Tuning an antibody Fv against a putative DNA repair protein

An arginine projects from a helix near the N-terminus of this target, a putative DNA repair protein from Pseudobdellovibrio exovorus. It is a conspicuous charge among phenylalanines, leucines and a histidine. The structures and binding effects here are all model predictions, so experiments might show something different.

Target: MSISPCASFYFLLLRHLFQKSNESFWVIYLDSALEFIAIQRMATGQPNFCLVKPQKIFKSALLLDAQALVLAHNHPSLNVQPTPADIRMTQQLIKKGHLLQLPILDHIIFTDKNYFSFKENNLI

Starting Fv: VH: QVQLKESGPGLVAPSQSLSITCTVSGFSLTDYDVNWVRQPPEKGLEWLGMILSNGNTDYNSALKSRLSITKDNSKSQVFLKMNSLQTDDTARYYCAMENDSFELAYWGQGTLVTVSA VL: NIMMTQSPSSLAVSAGEKVTMSCKSSQSLYLALQGKNVLAWYQQKPGQSPKLLIYWASTRYSGVPDRFTGSGSGTDFTLTINSVQTEDLAVYYCHQSLFPPTFGGGTKLEIK

Backbone model:
């Protein structure tokens, strides 16, 4: 496979994970060809994603030999617009990823019907 | 009553472009995604791509360079365009609506497109 | 892309017999946290459009007779028709939608 997947590609997987009752934070792990390795849930429960632990995200990346990451989380409200906290968390994770040579290619906020891509909206 | 109906050119010469219109009723294109699937004569089904309720698209990677899917929500129409046709693009072309389980619950009757000199 | 392999490619049985057909995916279709396998079966009768039979590997779609049973998990899935009827003459396709959608090559069922 010679393509660099876009946000709509990842959304096809993510829409299956949408839950109306809670917010969850996910990481998609990719290999050097940008092909899917795994998706893991990093946090769930109340909508407070500032509790997402970067150590858990990057530990899994190293164990899976991932070369790139895509971040995702759902909004039970059905509003896919990022909050200022979402933007700040994403910027912090990108910085830490660069230090570990693990680029974060996108952050996707999703429901079962729609998504917002940070990359498509020039926030990455 | 959900209905989809494809309307296409029938016969197309090689190297030309294909345009098919899927007209839908019984649902809103702002609420449900529409997929395109083709089937060559006496062969299996091949997914071509989809257009999401929000207008975003995804395509079969092998065909992506030749495909464009658009829609007009107010006219309840979805459009498939495919460039640079070859004879092996001869197939019945279907549009289909995804249900809430993301499966193709409703299909049009399909329209046959023959690519011949 | 996820490859979907169906076997056999065709089979012929008498009405009333039990039929089993296989679908294998090149990657797991199981979402453990949701408890679901994202795998569907479609029926296409001669001259007709495909129809959804089974989704989530084992859930019958509305209006589908009880003789149709889906099973399996992960990469290996089975469609069973417990007592085949003459109207079941069709090609059966498995389909995954967890990644960019792909169909299996189909299993053609003929009634002797």
């Amino acid at each position: 496979m010679s393509i660099s997947p876009c946000a709509s590609f990842y959304f096809l997987l993510l829409r299956h994970l949408f839950q109306k009752s809670n917010e969850s934070f996910w990481v998609i792990y990719l290999d050097s060809a940008l092909e899917f390795i795994a998706i893991q849930r990093m946090a769930t429960g109340q909508p407070n994603f500032c509790l997402v632990k970067p150590q858990k995200i990057f530990k899994s990346a190293l164990l899976l030999d991932a070369q790139a990451l895509v971040l995702a989380h759902n909004h039970p409200s059905l509003n896919v617009q990022p909050t200022p906290a979402d933007i700040r968390m994403t910027q912090q994770l990108i910085k830490k990823g660069h230090l570990l040579q693990l680029p974060i290619l996108d952050h996707i906020i999703f429901t079962d019907k729609n998504y917002f891509s940070f990359k498509e909206n020039n926030l990455i | 009553q959900v209905q989809l109906k494809e309307s296409g050119p029938g016969l197309v010469a090689p190297s030309q472009s294909l345009s098919i219109t899927c007209t839908v009723s019984g649902f809103s294109l702002t609420d449900y995604d529409v997929n395109w699937v083709r089937q060559p004569p006496e062969k299996g089904l091949e997914w071509l791509g989809m257009i999401l309720s929000n207008g975003n698209t995804d395509y079969n990677s092998a065909l992506k360079s030749r495909l464009s899917i658009t829609k007009d929500n107010s006219k309840s129409q979805v459009f498939l365009k495919m460039n640079s046709l070859q004879t092996d693009d001869t197939a019945r072309y279907y549009c289909a609506m995804e249900n809430d389980s993301f499966e193709l619950a409703y299909w049009g009757q399909g329209t046959l497109v023959t690519v011949s000199a | 892309n996820i490859m979907m392999t169906q076997s056999p490619s065709s089979l012929a049985v008498s009405a009333g017999e039990k039929v089993t057909m296989s679908c294998k995916s090149s990657q797991s279709l199981y979402l453990a946290l949701q408890g679901k396998n994202v795998l569907a079966w479609y029926q296409q009768k001669p001259g007709q459009s495909p129809k959804l039979l089974i989704y989530w590997a084992s859930t019958r779609y509305s209006g589908v007779p009880d003789r149709f049973t889906g099973s399996g998990s992960g990469t290996d899935f089975t469609l069973t028709i417990n007592s085949v009827q003459t109207e079941d003459l069709a090609v059966y396709y498995c389909h995954q939608s967890l990644f960019p959608p792909t169909f299996g090559g189909g299993t053609k069922l003929e009634i002797k």

Binder residues are marked HC (heavy chain) or LC (light chain), and unmarked residues are the target's. Numbering is sequential along each chain rather than by an antibody scheme.

The starting Fv is the first working design. Its HC Asp33 and HC Glu98 form salt bridges with that arginine, Arg15. The LC loops gather around His16, while CDR-H2 covers Phe11, Asn114 and Tyr115.

The first mutant is LC F99V, and its predicted binding is weaker than the working design's. In CDR-L3, the phenylalanine rests against Phe36, whereas valine only grazes Leu12. The shorter side chain probably lacks the reach, and a new hydrogen bond from LC Gln34 to the Leu17 backbone does not compensate.

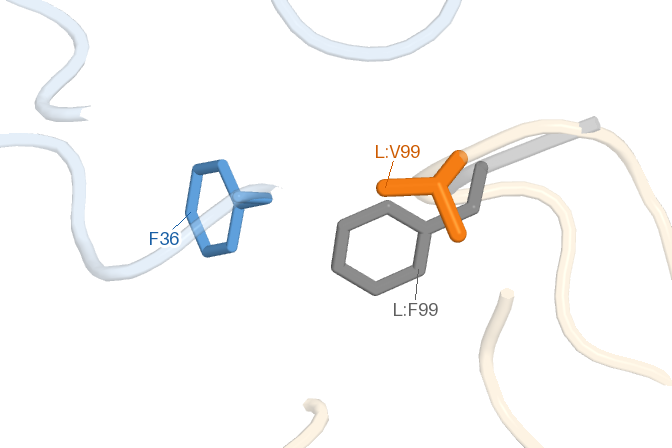
LC F99V beside Phe36, with the old side chain gray, the new one orange and the target blue. Here and below, any dashes link polar atoms that lie close in one sampled model; only those that persist from model to model count as bonds in the text.

The HC Y32N plus HC L52S mutant is classed as lowering predicted affinity. HC Tyr32 in CDR-H1 only brushes Lys113, but HC Leu52 in CDR-H2 lies against Phe11 and Tyr115. Neither replacement holds a contact. Uncovering those aromatics is the likelier cost, though the mutations are not separated.

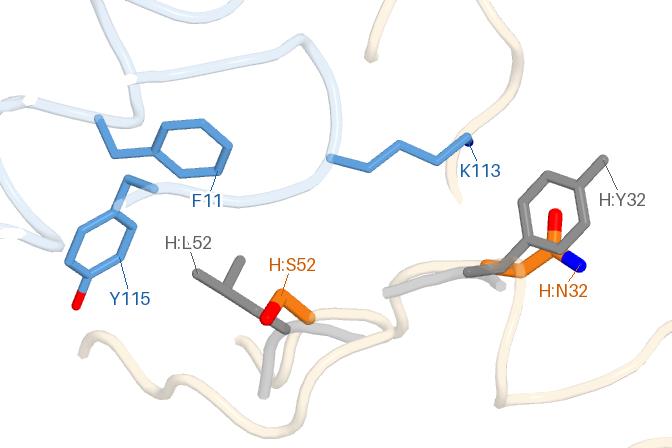
HC L52S and HC Y32N with Phe11, Lys113 and Tyr115.

For LC Q34S with LC F99L, the computed call is far worse. The original glutamine, in CDR-L1, touches Leu17, and the phenylalanine touches Phe36. The mutant cannot be placed reliably on the target, so its contacts offer no explanation.

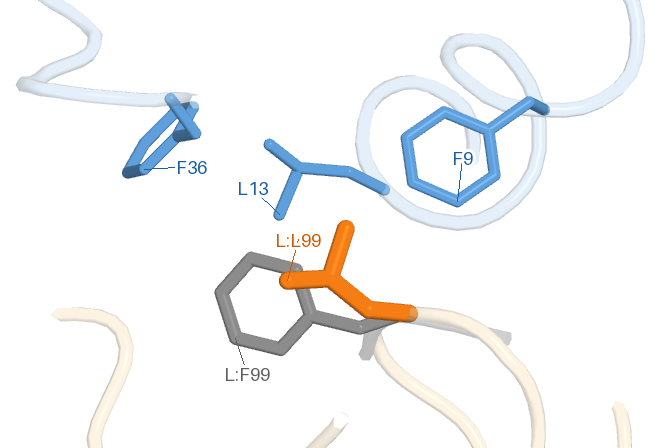
LC F99L with Phe9, Leu13 and Phe36.

HC F102G with LC L33Y seems to diminish predicted affinity. Beforehand, HC Phe102 in CDR-H3 spans Arg15, His16 and Asp112, and LC Leu33 in CDR-L1 meets Arg41. Glycine gives up a side chain and may loosen the loop, but the new binding geometry is uncertain, and either mutation could be responsible.

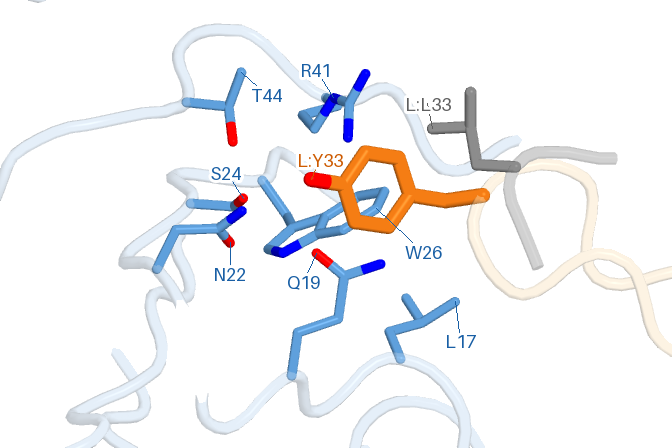
LC L33Y laid onto the working design's pose, near Leu17, Trp26 and Arg41.

Next is HC D31A, and the modelled verdict is an equivalent binder. Aspartate and alanine both just skim Lys113 from CDR-H1, suggesting that this carboxylate adds little. The working design stays unchanged.

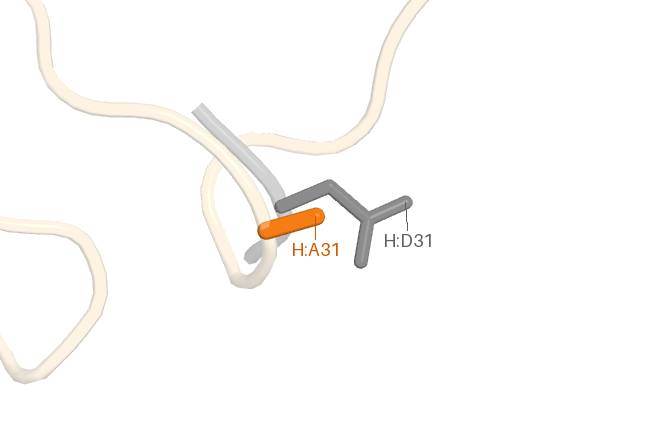
HC D31A, with no target residue close enough to draw.

Think of HC F102L with LC V38L as a large downgrade to predicted binding. Both original residues contact His16, the valine from CDR-L1. Reshaping two of its neighbors at once may spoil the fit, although there is no dependable pose to confirm that.

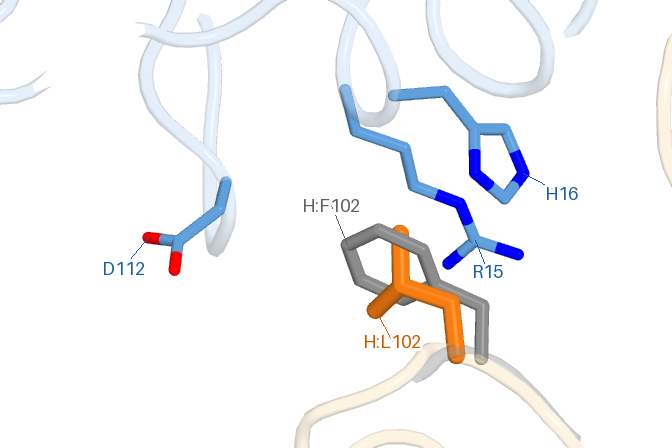
HC F102L with Arg15, His16 and Asp112.

The mutant assessed next is HC D100S, whose predicted binding is on par with the working design's. Serine drops a CDR-H3 salt bridge to Lys113 and finds no steady replacement. Perhaps the ion pair barely repays the cost of stripping water from its charges. The aspartate stays.

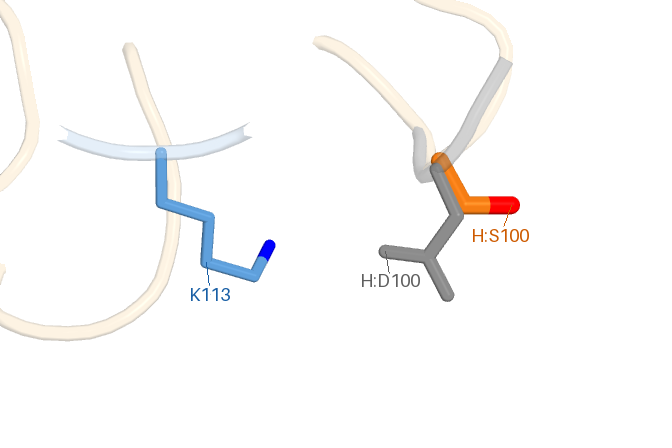
HC D100S beside Lys113.

HC D31E with LC V38T is classed as preserving predicted affinity. The glutamate turns a glancing contact with Lys113 into a hydrogen bond involving backbone, and threonine, shaped much like valine, still sits against His16. LC Phe99 also picks up Phe9 and Leu13. These extra contacts bring no clear benefit, and neither mutation is kept.

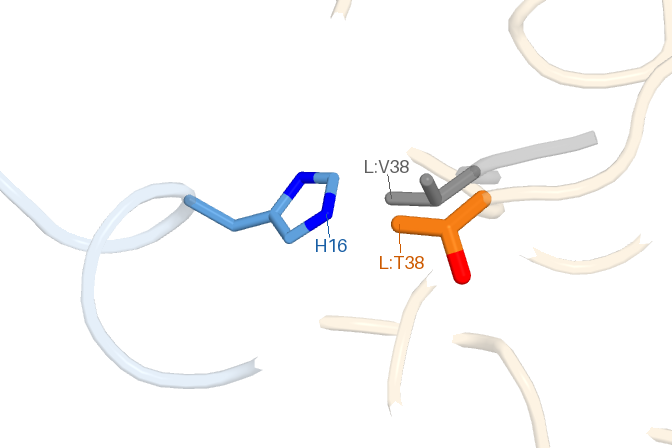
LC V38T beside His16.

For HC D58R with LC S97R, the computed call is far worse. HC Asp58 in CDR-H2 lies against Ser8 and Phe9, and LC Ser97 in CDR-L3 has a backbone hydrogen bond with His16. Two bulky cations might crowd the helix or repel Arg15, but the mutant's placement is too uncertain to tell.

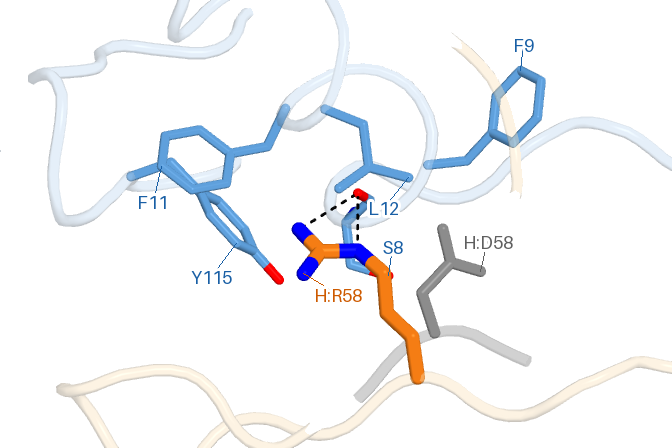
HC D58R with Ser8, Phe9, Phe11, Leu12 and Tyr115.

HC Y32R seems to leave predicted affinity intact. Tyrosine's faint touch on Lys113 gives way to no lasting contact, and the mutation is not adopted. This tolerance strengthens the suspicion that HC L52S was the costly partner of HC Y32N.

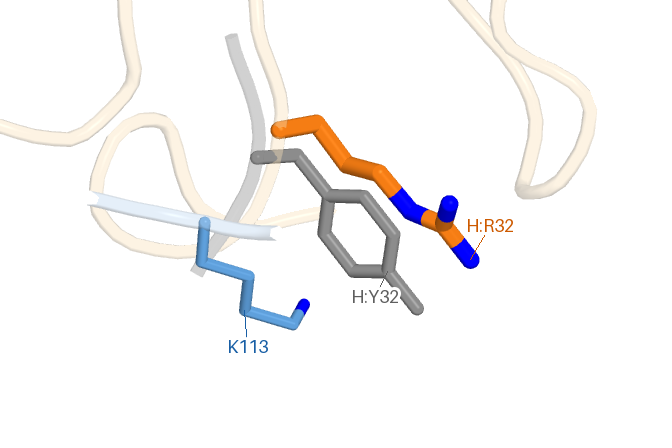
HC Y32R beside Lys113.

Next comes HC F102G with LC Q34Y, and the modelled verdict is a severely impaired binder. The mutations remove the ring lying over Arg15, His16 and Asp112 and enlarge the residue beside Leu17. No trustworthy pose emerges. Both mutants carrying this glycine fare poorly, hinting that the position needs a side chain, though it never changes alone.

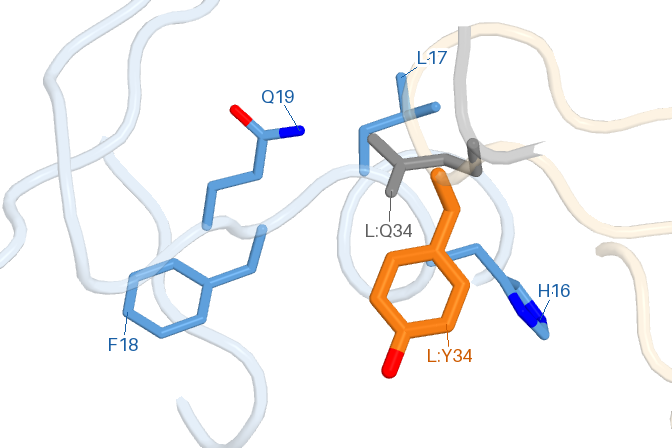
LC Q34Y laid onto the working design's pose, near His16, Leu17, Phe18 and Gln19.

Think of HC D58A as an upgrade to predicted binding. Alanine lets go of Ser8 but keeps Phe9, which now also meets HC Trp47. A methyl group plausibly suits this nonpolar ring better than a partly buried charge, a reading that also fits the earlier arginine mutant. HC D58A enters the working design.

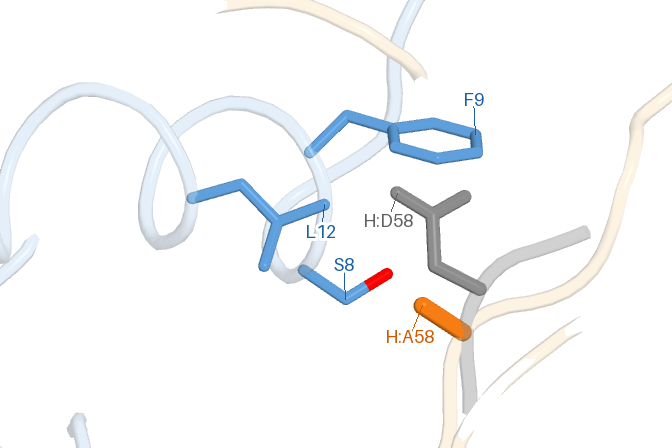
HC D58A with Ser8, Phe9 and Leu12.

On that background the mutant assessed is LC S97D, and its predicted binding is weaker. The serine now only grazes Leu12 and His16, whereas aspartate makes a salt bridge with Arg15 and a backbone hydrogen bond with His16. Meanwhile, HC Trp47 loses Phe9. Arg15 already has HC Asp33 and HC Glu98 as partners, so another acid may overcrowd the spot with negative charge. The mutant is set aside.

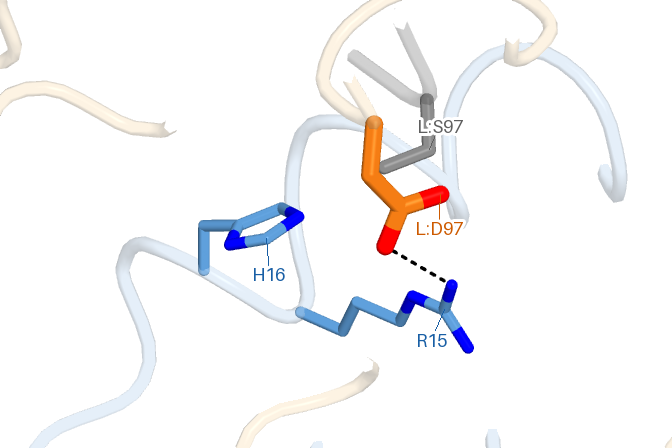
LC S97D with Arg15 and His16.

The combination of HC D33V, LC V38Y and LC S97D is classed as enhancing predicted affinity. In CDR-H1, valine trades the Arg15 salt bridge for packing against Lys113. Tyrosine takes over the contact with His16, and the new aspartate has its backbone hydrogen bond with His16 but no salt bridge. CDR-H2 gains hydrogen bonds with Asn114 and Tyr115, while HC Trp47 leaves Phe9, LC Leu31 leaves His16 and LC Leu33 leaves Arg41.

Removing one acid may make another easier to accommodate, and tyrosine offers histidine a broader surface, but no single mutation can take the credit. All three join the working design.

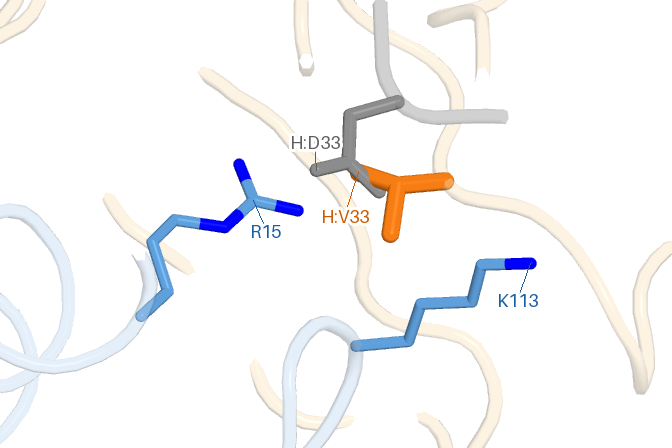
HC D33V with Arg15 and Lys113.

For HC S53T, the computed call is better. This CDR-H2 serine hydrogen bonds to the Lys113 backbone through both its main chain and its hydroxyl, and also bonds to Asn114. Threonine keeps all of that and adds packing against Lys113, presumably through its extra methyl group. It is carried forward.

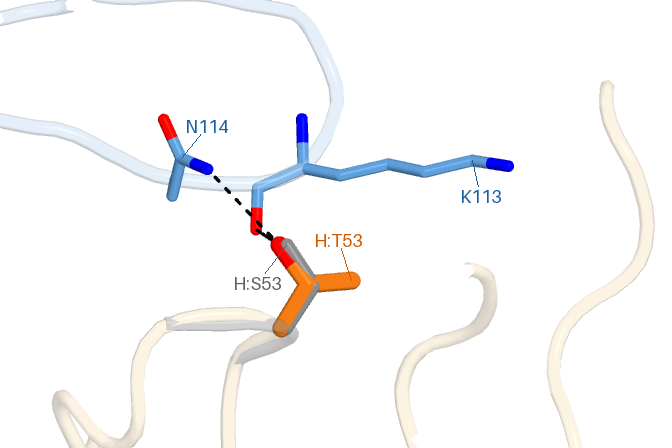
HC S53T with Lys113 and Asn114.

HC N54G with HC F102K seems to enhance predicted affinity. In CDR-H2, asparagine leans on Asn114 and bonds to the Tyr115 backbone, while glycine scarcely reaches Asn114. Lysine retains the phenylalanine's contacts with Arg15 and His16 but not Asp112, so there is no salt bridge to credit. HC Thr53 also loses its bond to Asn114, and LC Leu31 leaves Leu17.

These losses do not explain the gain. Glycine might relieve strain in the loop, but that is conjecture. Both mutations are kept.

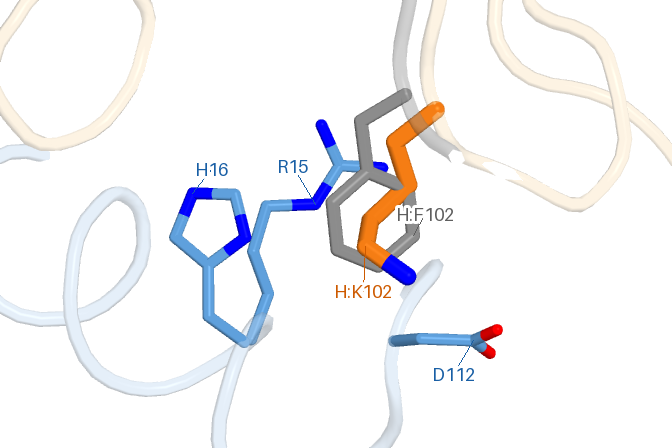
HC F102K with Arg15, His16 and Asp112.

That mutant is the best design overall, with a confidently modelled interface and predicted binding far better than the starting Fv's. It carries HC D33V, HC S53T, HC N54G, HC D58A, HC F102K, LC V38Y and LC S97D.

Final Fv: VH: QVQLKESGPGLVAPSQSLSITCTVSGFSLTDYVVNWVRQPPEKGLEWLGMILTGGNTAYNSALKSRLSITKDNSKSQVFLKMNSLQTDDTARYYCAMENDSKELAYWGQGTLVTVSA VL: NIMMTQSPSSLAVSAGEKVTMSCKSSQSLYLALQGKNYLAWYQQKPGQSPKLLIYWASTRYSGVPDRFTGSGSGTDFTLTINSVQTEDLAVYYCHQDLFPPTFGGGTKLEIK

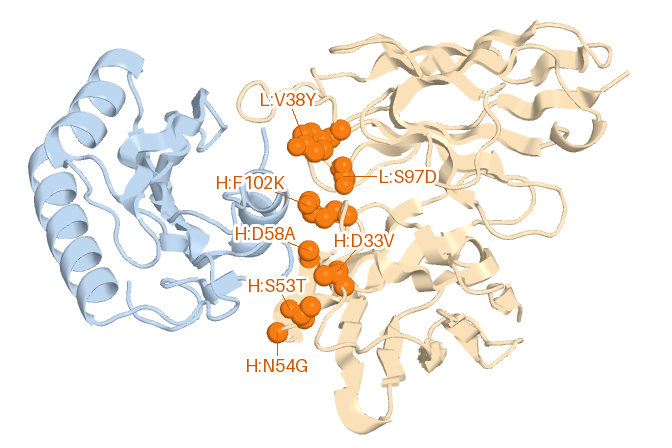
The whole final complex, with the target pale blue, the binder pale orange and the mutated side chains as orange spheres.

For this target, the predictions favor nonpolar cover over the hydrophobic part of the helix: HC Leu52 on Phe11, HC Met50 on Leu12 and LC Pro100 on Phe9 and Leu12, with a small, uncharged residue at HC 58. Arg15 keeps one acidic partner, HC Glu98. His16 is enclosed by large side chains, LC Tyr38, LC Gln34 and HC Lys102, and has a backbone hydrogen bond with LC Asp97. From Lys113 to Tyr115, the favored arrangement combines bonds to the target backbone, from HC Thr53 and HC Asn56, with compact branched side chains at HC 33 and HC 53 against the lysine.

The predictions argue against shrinking LC Phe99 or adding an acid near Arg15 while both original acids remain. Less firmly, since these mutations come in pairs, they disfavor serine at HC 52, glycine or leucine at HC 102, replacing LC Gln34, and arginines at HC 58 and LC 97. HC 31, HC 32 and HC 100 look tolerant. Overall, they favor side chains that fit their immediate surroundings over extra salt bridges.